# Minibinder replacements against a NUDIX domain protein

The target is a NUDIX domain-containing protein from Pseudonocardiaceae.

Target sequence: MSDGLIGHDQYVLLCRYQGGQHWTLPGGAVTPGDPVERSLLRTLREDFGLSIHDYRFSAAIENIDEKGAKTSHEIHFVFEVDLAQPASEGIRNGRELKWCWWGSIDSLDIRPRSVAEHLRDPEQQQRVWAPWAANADPGTQ

Starting binder: NFFFFPEDLSGFTEEEKQELEELRKEYRKLIKEARKNGEKTIALYKRHYYETDKLVNKFRRERQ

Predicted starting complex, target first:
Amino acid sequence: MSDGLIGHDQYVLLCRYQGGQHWTLPGGAVTPGDPVERSLLRTLREDFGLSIHDYRFSAAIENIDEKGAKTSHEIHFVFEVDLAQPASEGIRNGRELKWCWWGSIDSLDIRPRSVAEHLRDPEQQQRVWAPWAANADPGTQ
Amino acid sequence: NFFFFPEDLSGFTEEEKQELEELRKEYRKLIKEARKNGEKTIALYKRHYYETDKLVNKFRRERQ
């Protein structure tokens, strides 16, 4: 997975599927055979209509999600992305793109959880590698 | 739009609007410098929000 962390003044750019309840960073699955950066920039340009000036690597964030018999194990390569022009809000390719005020971040359902913690927690934001937290179990540490 | 705030600055004086604009200019400069130096910017965007919120709350108290 690769994600764009895109800020403007007091806002961060988030997206959700039309009619969906949870928010994500704009991004997507890395296309096999493509470098991560190429896959991200193509997704941001083609799926979200974003005009990109520059980018830089920010963090790799591990997320493990177990729901019943299904396990999802992802690494999110998060890049800070500088836009060449302001992003237009709206629905594109079934996904809504919105400038969300940082004051709202704690009240939004942002997924995956590890990415949400990276956005919310100042200590997580300093990490270049954010492994899945084994200390979520009180008895292990 | 619920997620875009502050949505209404019409109740602030020109001096108050100028203070908000100076704060915006300061953080835009800090972010530009952080990008140039290869530093993360997420904390600066969040600090801009925190400082703006403080300033808006100060204006509201003064208006009472």

All structures and binding changes here are computed predictions, not measurements.

## Design 1

Q: Is a binder with tyrosine in place of Lys40 worth pursuing?

A: No, it is predicted to bind worse than the reference (the best design so far, here the starting binder). The loop lysine hydrogen-bonds to the target backbone at Ser58, Gln125 and Arg127. Tyrosine trades these bonds for one to target Phe57 and packing on Arg56 through Ser58 and Glu80, apparently a poor exchange.

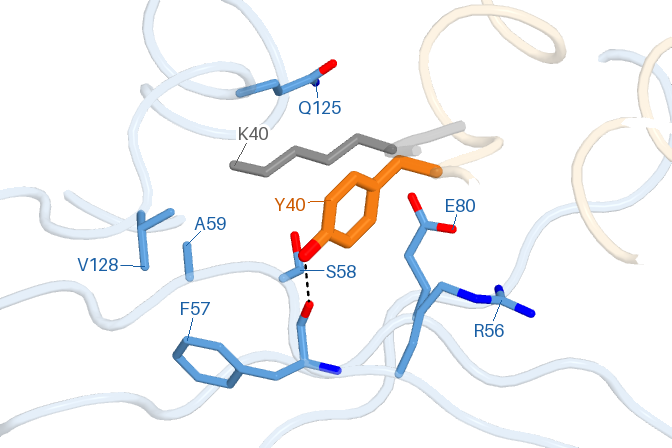
Tyrosine (orange) in place of Lys40 (gray), with target residues in blue, including Arg56, Ser58 and Gln125. Throughout, dashed lines are the polar contacts of just the one model drawn; the text counts only contacts that most of the models share.

## Design 2

Q: How does glutamine in place of binder Glu39 alter the interaction?

A: The predicted interaction is essentially unaltered. Both loop residues only graze target Arg56 and Glu80, so the charge probably matters little.

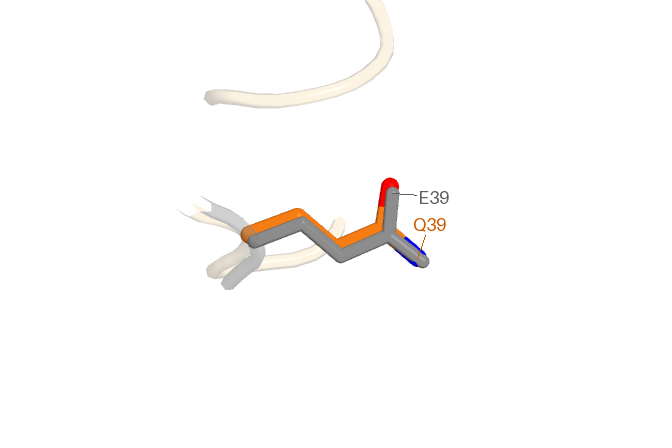
Glutamine in place of Glu39, with no target residue close enough to draw.

## Design 3

Q: Would serine in place of binder Asn1, lysine in place of Glu39 and glutamate in place of Lys40 be worth keeping?

A: No, predicted binding declines sharply. Positions 1 and 39 hardly engage the target. Glu40 loses the lysine's hydrogen bonds and brings negative charge near target Glu80, making it the likeliest cause, though it is not tested alone.

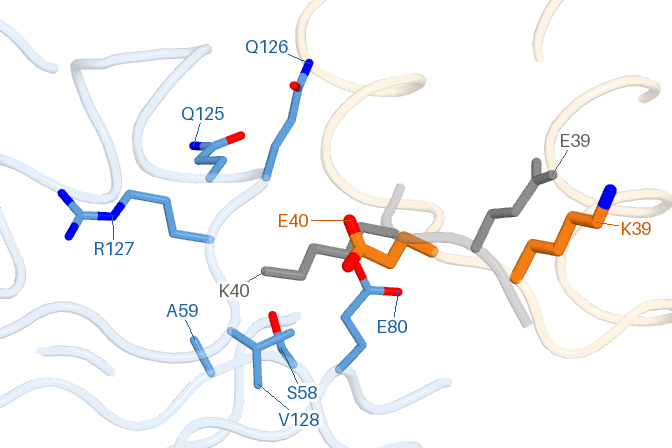
Glutamate in place of Lys40 and lysine in place of Glu39, with target Ser58, Glu80 and Gln125.

## Design 4

Q: What would you anticipate from leucine in place of binder Phe5, lysine in place of Arg24 and histidine in place of Arg35?

A: A predicted decline. Leu5 gives up a backbone hydrogen bond to target Tyr11 and packing on Trp101. In the first helix, salt bridges to target Asp9 and Asp82 disappear, although His35 hydrogen-bonds to Arg56 and Asp82. Any of these losses could contribute.

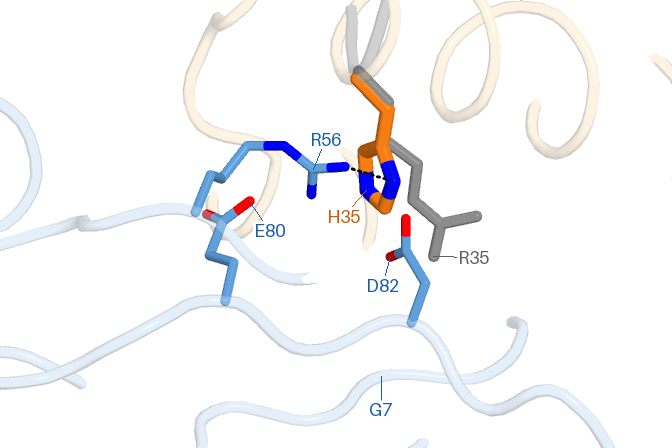
Histidine in place of Arg35, with target Arg56, Glu80 and Asp82.

## Design 5

Q: Is serine in place of binder Asn1, on its own, a downgrade from the reference?

A: No, it is predicted to be a lateral move. The terminal asparagine only brushes target Glu89, and serine makes no lasting contact, so little is at stake.

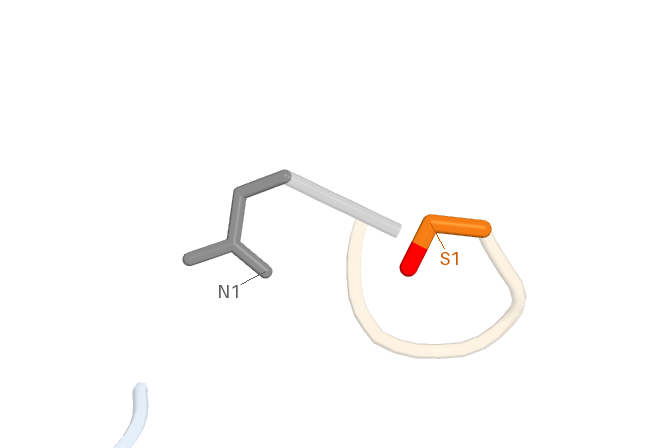
Serine in place of Asn1, with the old binder laid onto the new pose and no target residue close enough to draw.

## Design 6

Q: Is a binder with tryptophan in place of Phe3, tyrosine in place of Arg28 and histidine in place of Tyr45 worth pursuing?

A: Not for binding, which is predicted to stay about level. Position 3 leaves target Lys98 and Cys100, and position 28 loses its salt bridge to Asp9. His45 keeps most of the tyrosine's packing and bonds to the target backbone at Asp9 instead of Gly7. The lost contacts may be dispensable, or the effects may cancel.

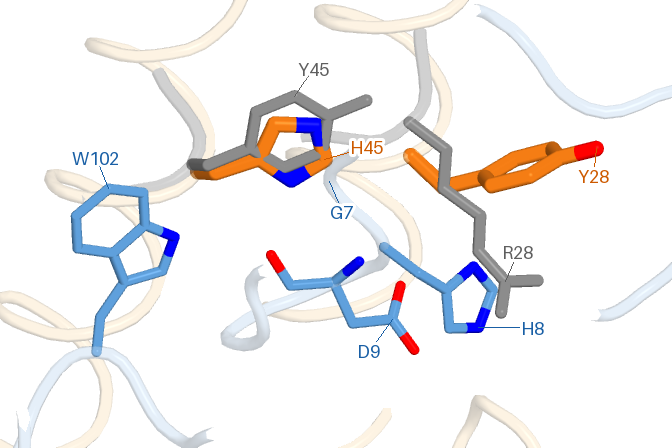
Histidine in place of Tyr45 and tyrosine in place of Arg28, with target Gly7, His8, Asp9 and Trp102.

## Design 7

Q: How does methionine in place of binder Asp53 alter the interaction?

A: The predicted interaction stays much the same. From the second helix, methionine rests against target Trp101, which aspartate scarcely reaches, but this greasy contact brings no evident gain.

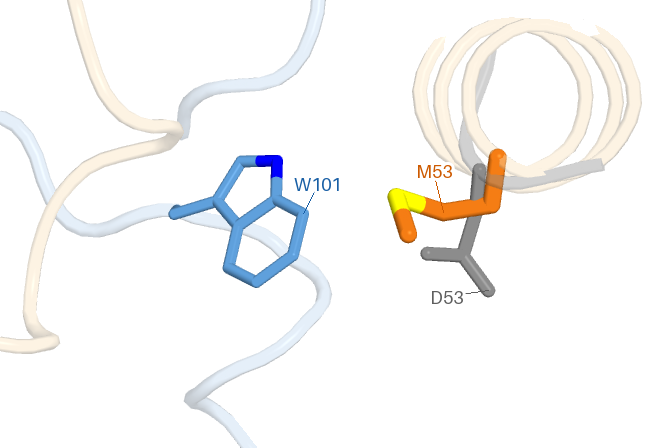
Methionine in place of Asp53, with target Trp101.

## Design 8

Q: Would serine in place of binder Tyr45 be worth keeping?

A: Yes, predicted binding improves, and this becomes the reference. Tyrosine, in the second helix, lies against target Gly7 through Asp9 and Trp102, bonding to the Gly7 backbone. Serine instead hydrogen-bonds to Trp102 and the Asp9 backbone, while binder Thr52 gains a bond to target Gln10. A small hydroxyl side chain may let the helix seat better than a ring does, despite some contacts lost at binder positions 40 and 42.

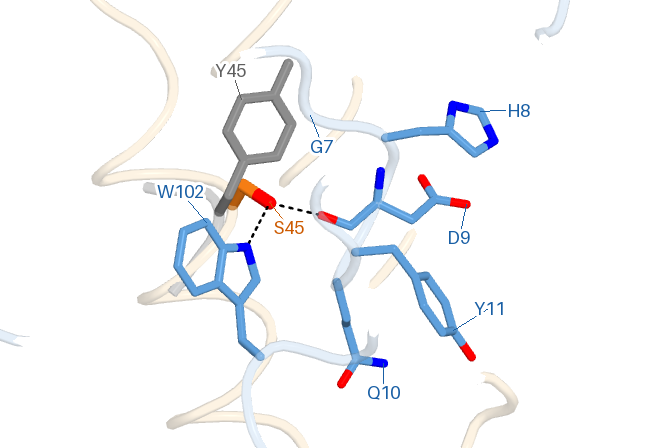
Serine in place of Tyr45, with target Gly7 through Tyr11 and Trp102.

## Design 9

Q: What would you anticipate from asparagine in place of binder Pro6, glutamine in place of Glu39 and alanine in place of Ile42?

A: A steep predicted decline. Position 6 still touches target Trp101, and Gln39 was neutral earlier. Ile42, in the second helix, packs against target Leu5, Glu80 and Trp102, whereas alanine packs only against Leu5. Underfilling this site is a plausible but unproven cause.

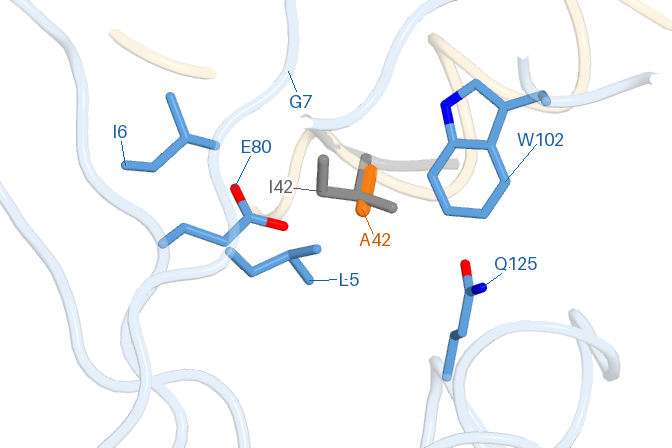
Alanine in place of Ile42, with target Leu5, Glu80 and Trp102.

## Design 10

Q: Is aspartate in place of binder His48 a downgrade from the reference?

A: Yes, a large predicted downgrade. Histidine lies against target Asp9 and Gln10. Aspartate might repel Asp9, but the model cannot place this binder reliably, so its contacts are unknown.

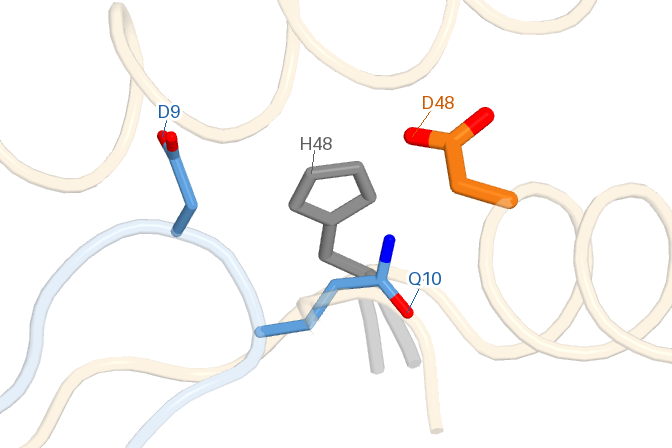
Aspartate in place of His48, laid onto the earlier pose, with target Asp9 and Gln10.

## Design 11

Q: Is a binder with phenylalanine in place of Ile42 worth pursuing?

A: No, it is predicted to bind worse. The ring keeps isoleucine's contacts and adds target Gln125, while binder Pro6 leaves target Trp101. The extra bulk may disturb the fit.

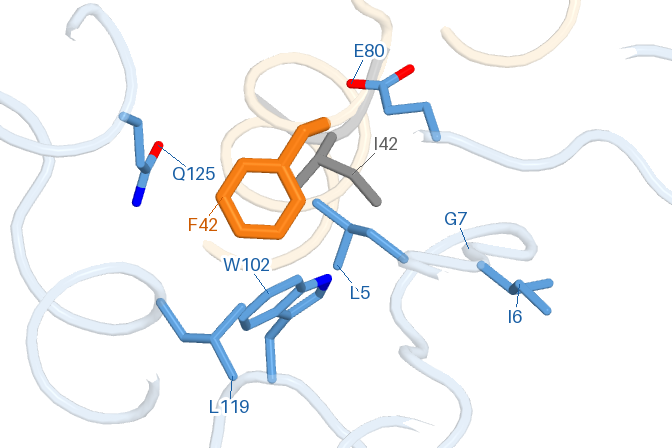
Phenylalanine in place of Ile42, with target Leu5, Glu80, Trp102 and Gln125.

## Design 12

Q: How do serine in place of binder Phe3, methionine in place of Pro6 and threonine in place of Ile42 alter the interaction?

A: The predicted interaction is diminished. Position 3 has little to lose, but Met6 abandons target Trp101. The smaller, polar Thr42 exchanges packing on target Glu80 for an extra hydrogen bond to it. Either change could be responsible.

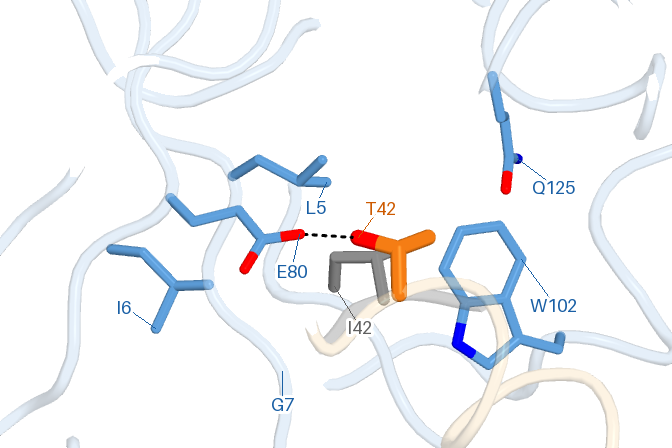
Threonine in place of Ile42, with target Leu5, Glu80 and Trp102.

## Design 13

Q: Would glutamine in place of binder Glu7, leucine in place of Lys40 and histidine in place of Lys46 be worth keeping?

A: Yes, predicted binding improves, and all three enter the reference. Loop position 7, previously unengaged, now hydrogen-bonds to target Gln10 and rests on Trp101. Leu40 forfeits the lysine's backbone bonds but packs on target Arg56, Ser58 and Glu80. His46, in the second helix, stays on target Trp102, adds Asp121 and Pro122, and bonds to Gln125 instead of the Leu119 backbone. Binder Ser45 also gains a bond to the target's Tyr11 backbone. The credit cannot be divided among the replacements.

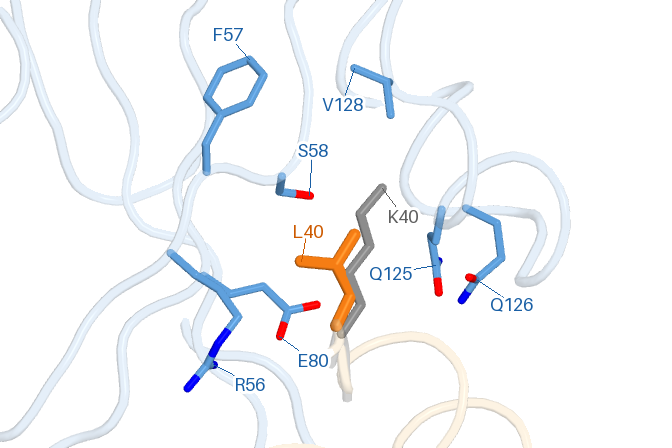
Leucine in place of Lys40, with target Arg56, Ser58 and Glu80.

## Design 14

Q: What would you anticipate from phenylalanine in place of binder Ile42 in this new reference?

A: A large predicted decline. The ring additionally reaches target Val12 and Leu119, but binder Ser45 loses its bond to target Tyr11. Again, bulk here seems to cost contacts elsewhere.

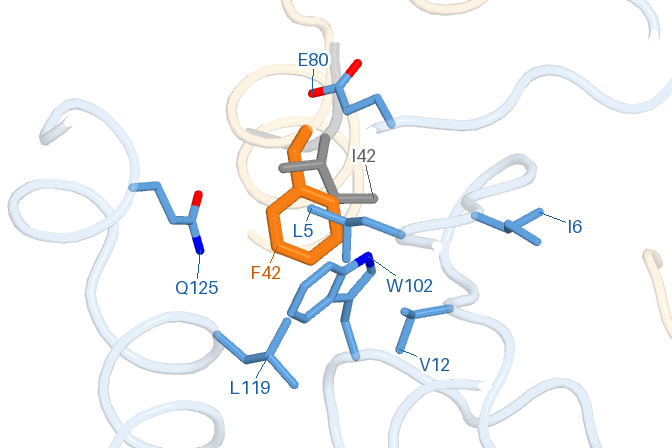
Phenylalanine in place of Ile42, with target Leu5, Val12, Trp102 and Leu119.

## Design 15

Q: Is a binder with asparagine in place of Gln7, histidine in place of Arg35 and valine in place of Gly38 a downgrade?

A: Yes, a severe predicted downgrade. No dependable pose emerges, so contacts cannot explain it. Shortening Gln7 could break its bond to target Gln10, His35 could forfeit the Asp82 salt bridge, and valine could strain the binder's loop.

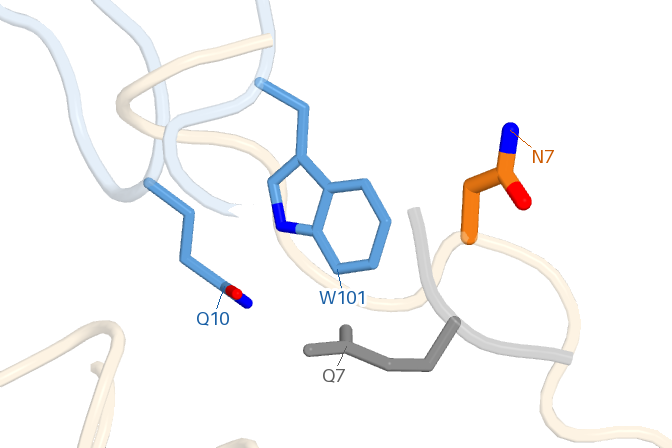
Asparagine in place of Gln7, laid onto the earlier pose, with target Gln10 and Trp101.

## Design 16

Q: Is a binder with threonine in place of Leu9, serine in place of Thr41 and lysine in place of His46 worth pursuing?

A: No, it is predicted to bind far worse, and its pose shifts. Position 9 has no lasting target contact either way. Loop position 41 moves its hydrogen bonds from target Glu80 to Asp82, and Lys46 trades Pro122 and Gln125 for backbone bonds to Leu119 and Asp121. Losing the Glu80 anchor may contribute, but no replacement is isolated.

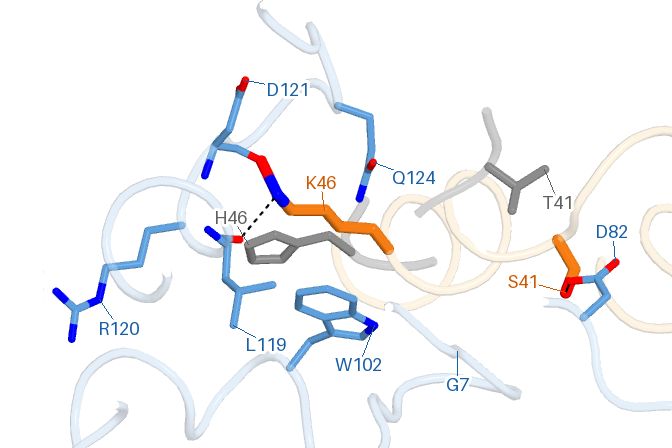
Lysine in place of His46 and serine in place of Thr41, with target Asp82, Trp102, Leu119 and Asp121.

## What the predictions favor

Design 13, carrying Gln7, Leu40, Ser45 and His46, is the best overall. It has a confidently modelled interface and is predicted to bind far better than the start.

Final binder: NFFFFPQDLSGFTEEEKQELEELRKEYRKLIKEARKNGELTIALSHRHYYETDKLVNKFRRERQ

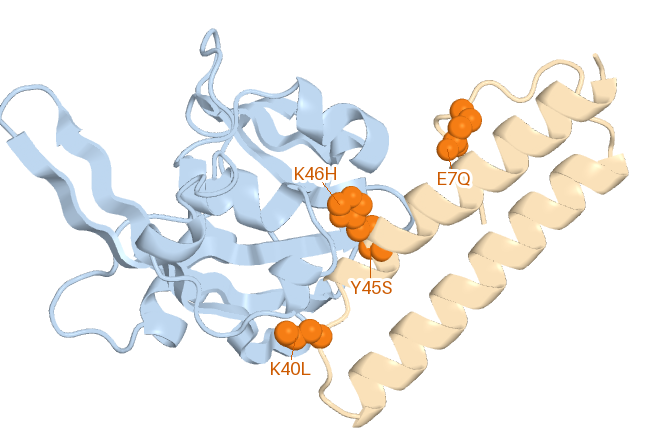
The final complex, with the target pale blue, the binder pale orange and side chains that differ from the start as orange spheres.

The binder's second helix and preceding loop carry most of the interface. The predictions favor a medium, branched isoleucine at 42 against target Leu5 and Trp102, a small hydrogen-bonding serine at 45, and histidine at 48 against target Asp9 and Gln10. As a group, they favor glutamine at 7, leucine at 40 and histidine at 46.

The best design also keeps binder Thr41 bonded to target Glu80, Pro6 and Tyr49 on target Trp101, and arginines at 24, 28 and 35 paired with target Asp9 and Asp82, though none is tested alone.

The predictions disfavor tyrosine at 40, phenylalanine at 42 and aspartate at 48. Less certainly, they disfavor glutamate at 40 and smaller residues at 42. Single replacements at 1, 39 and 53 make little difference.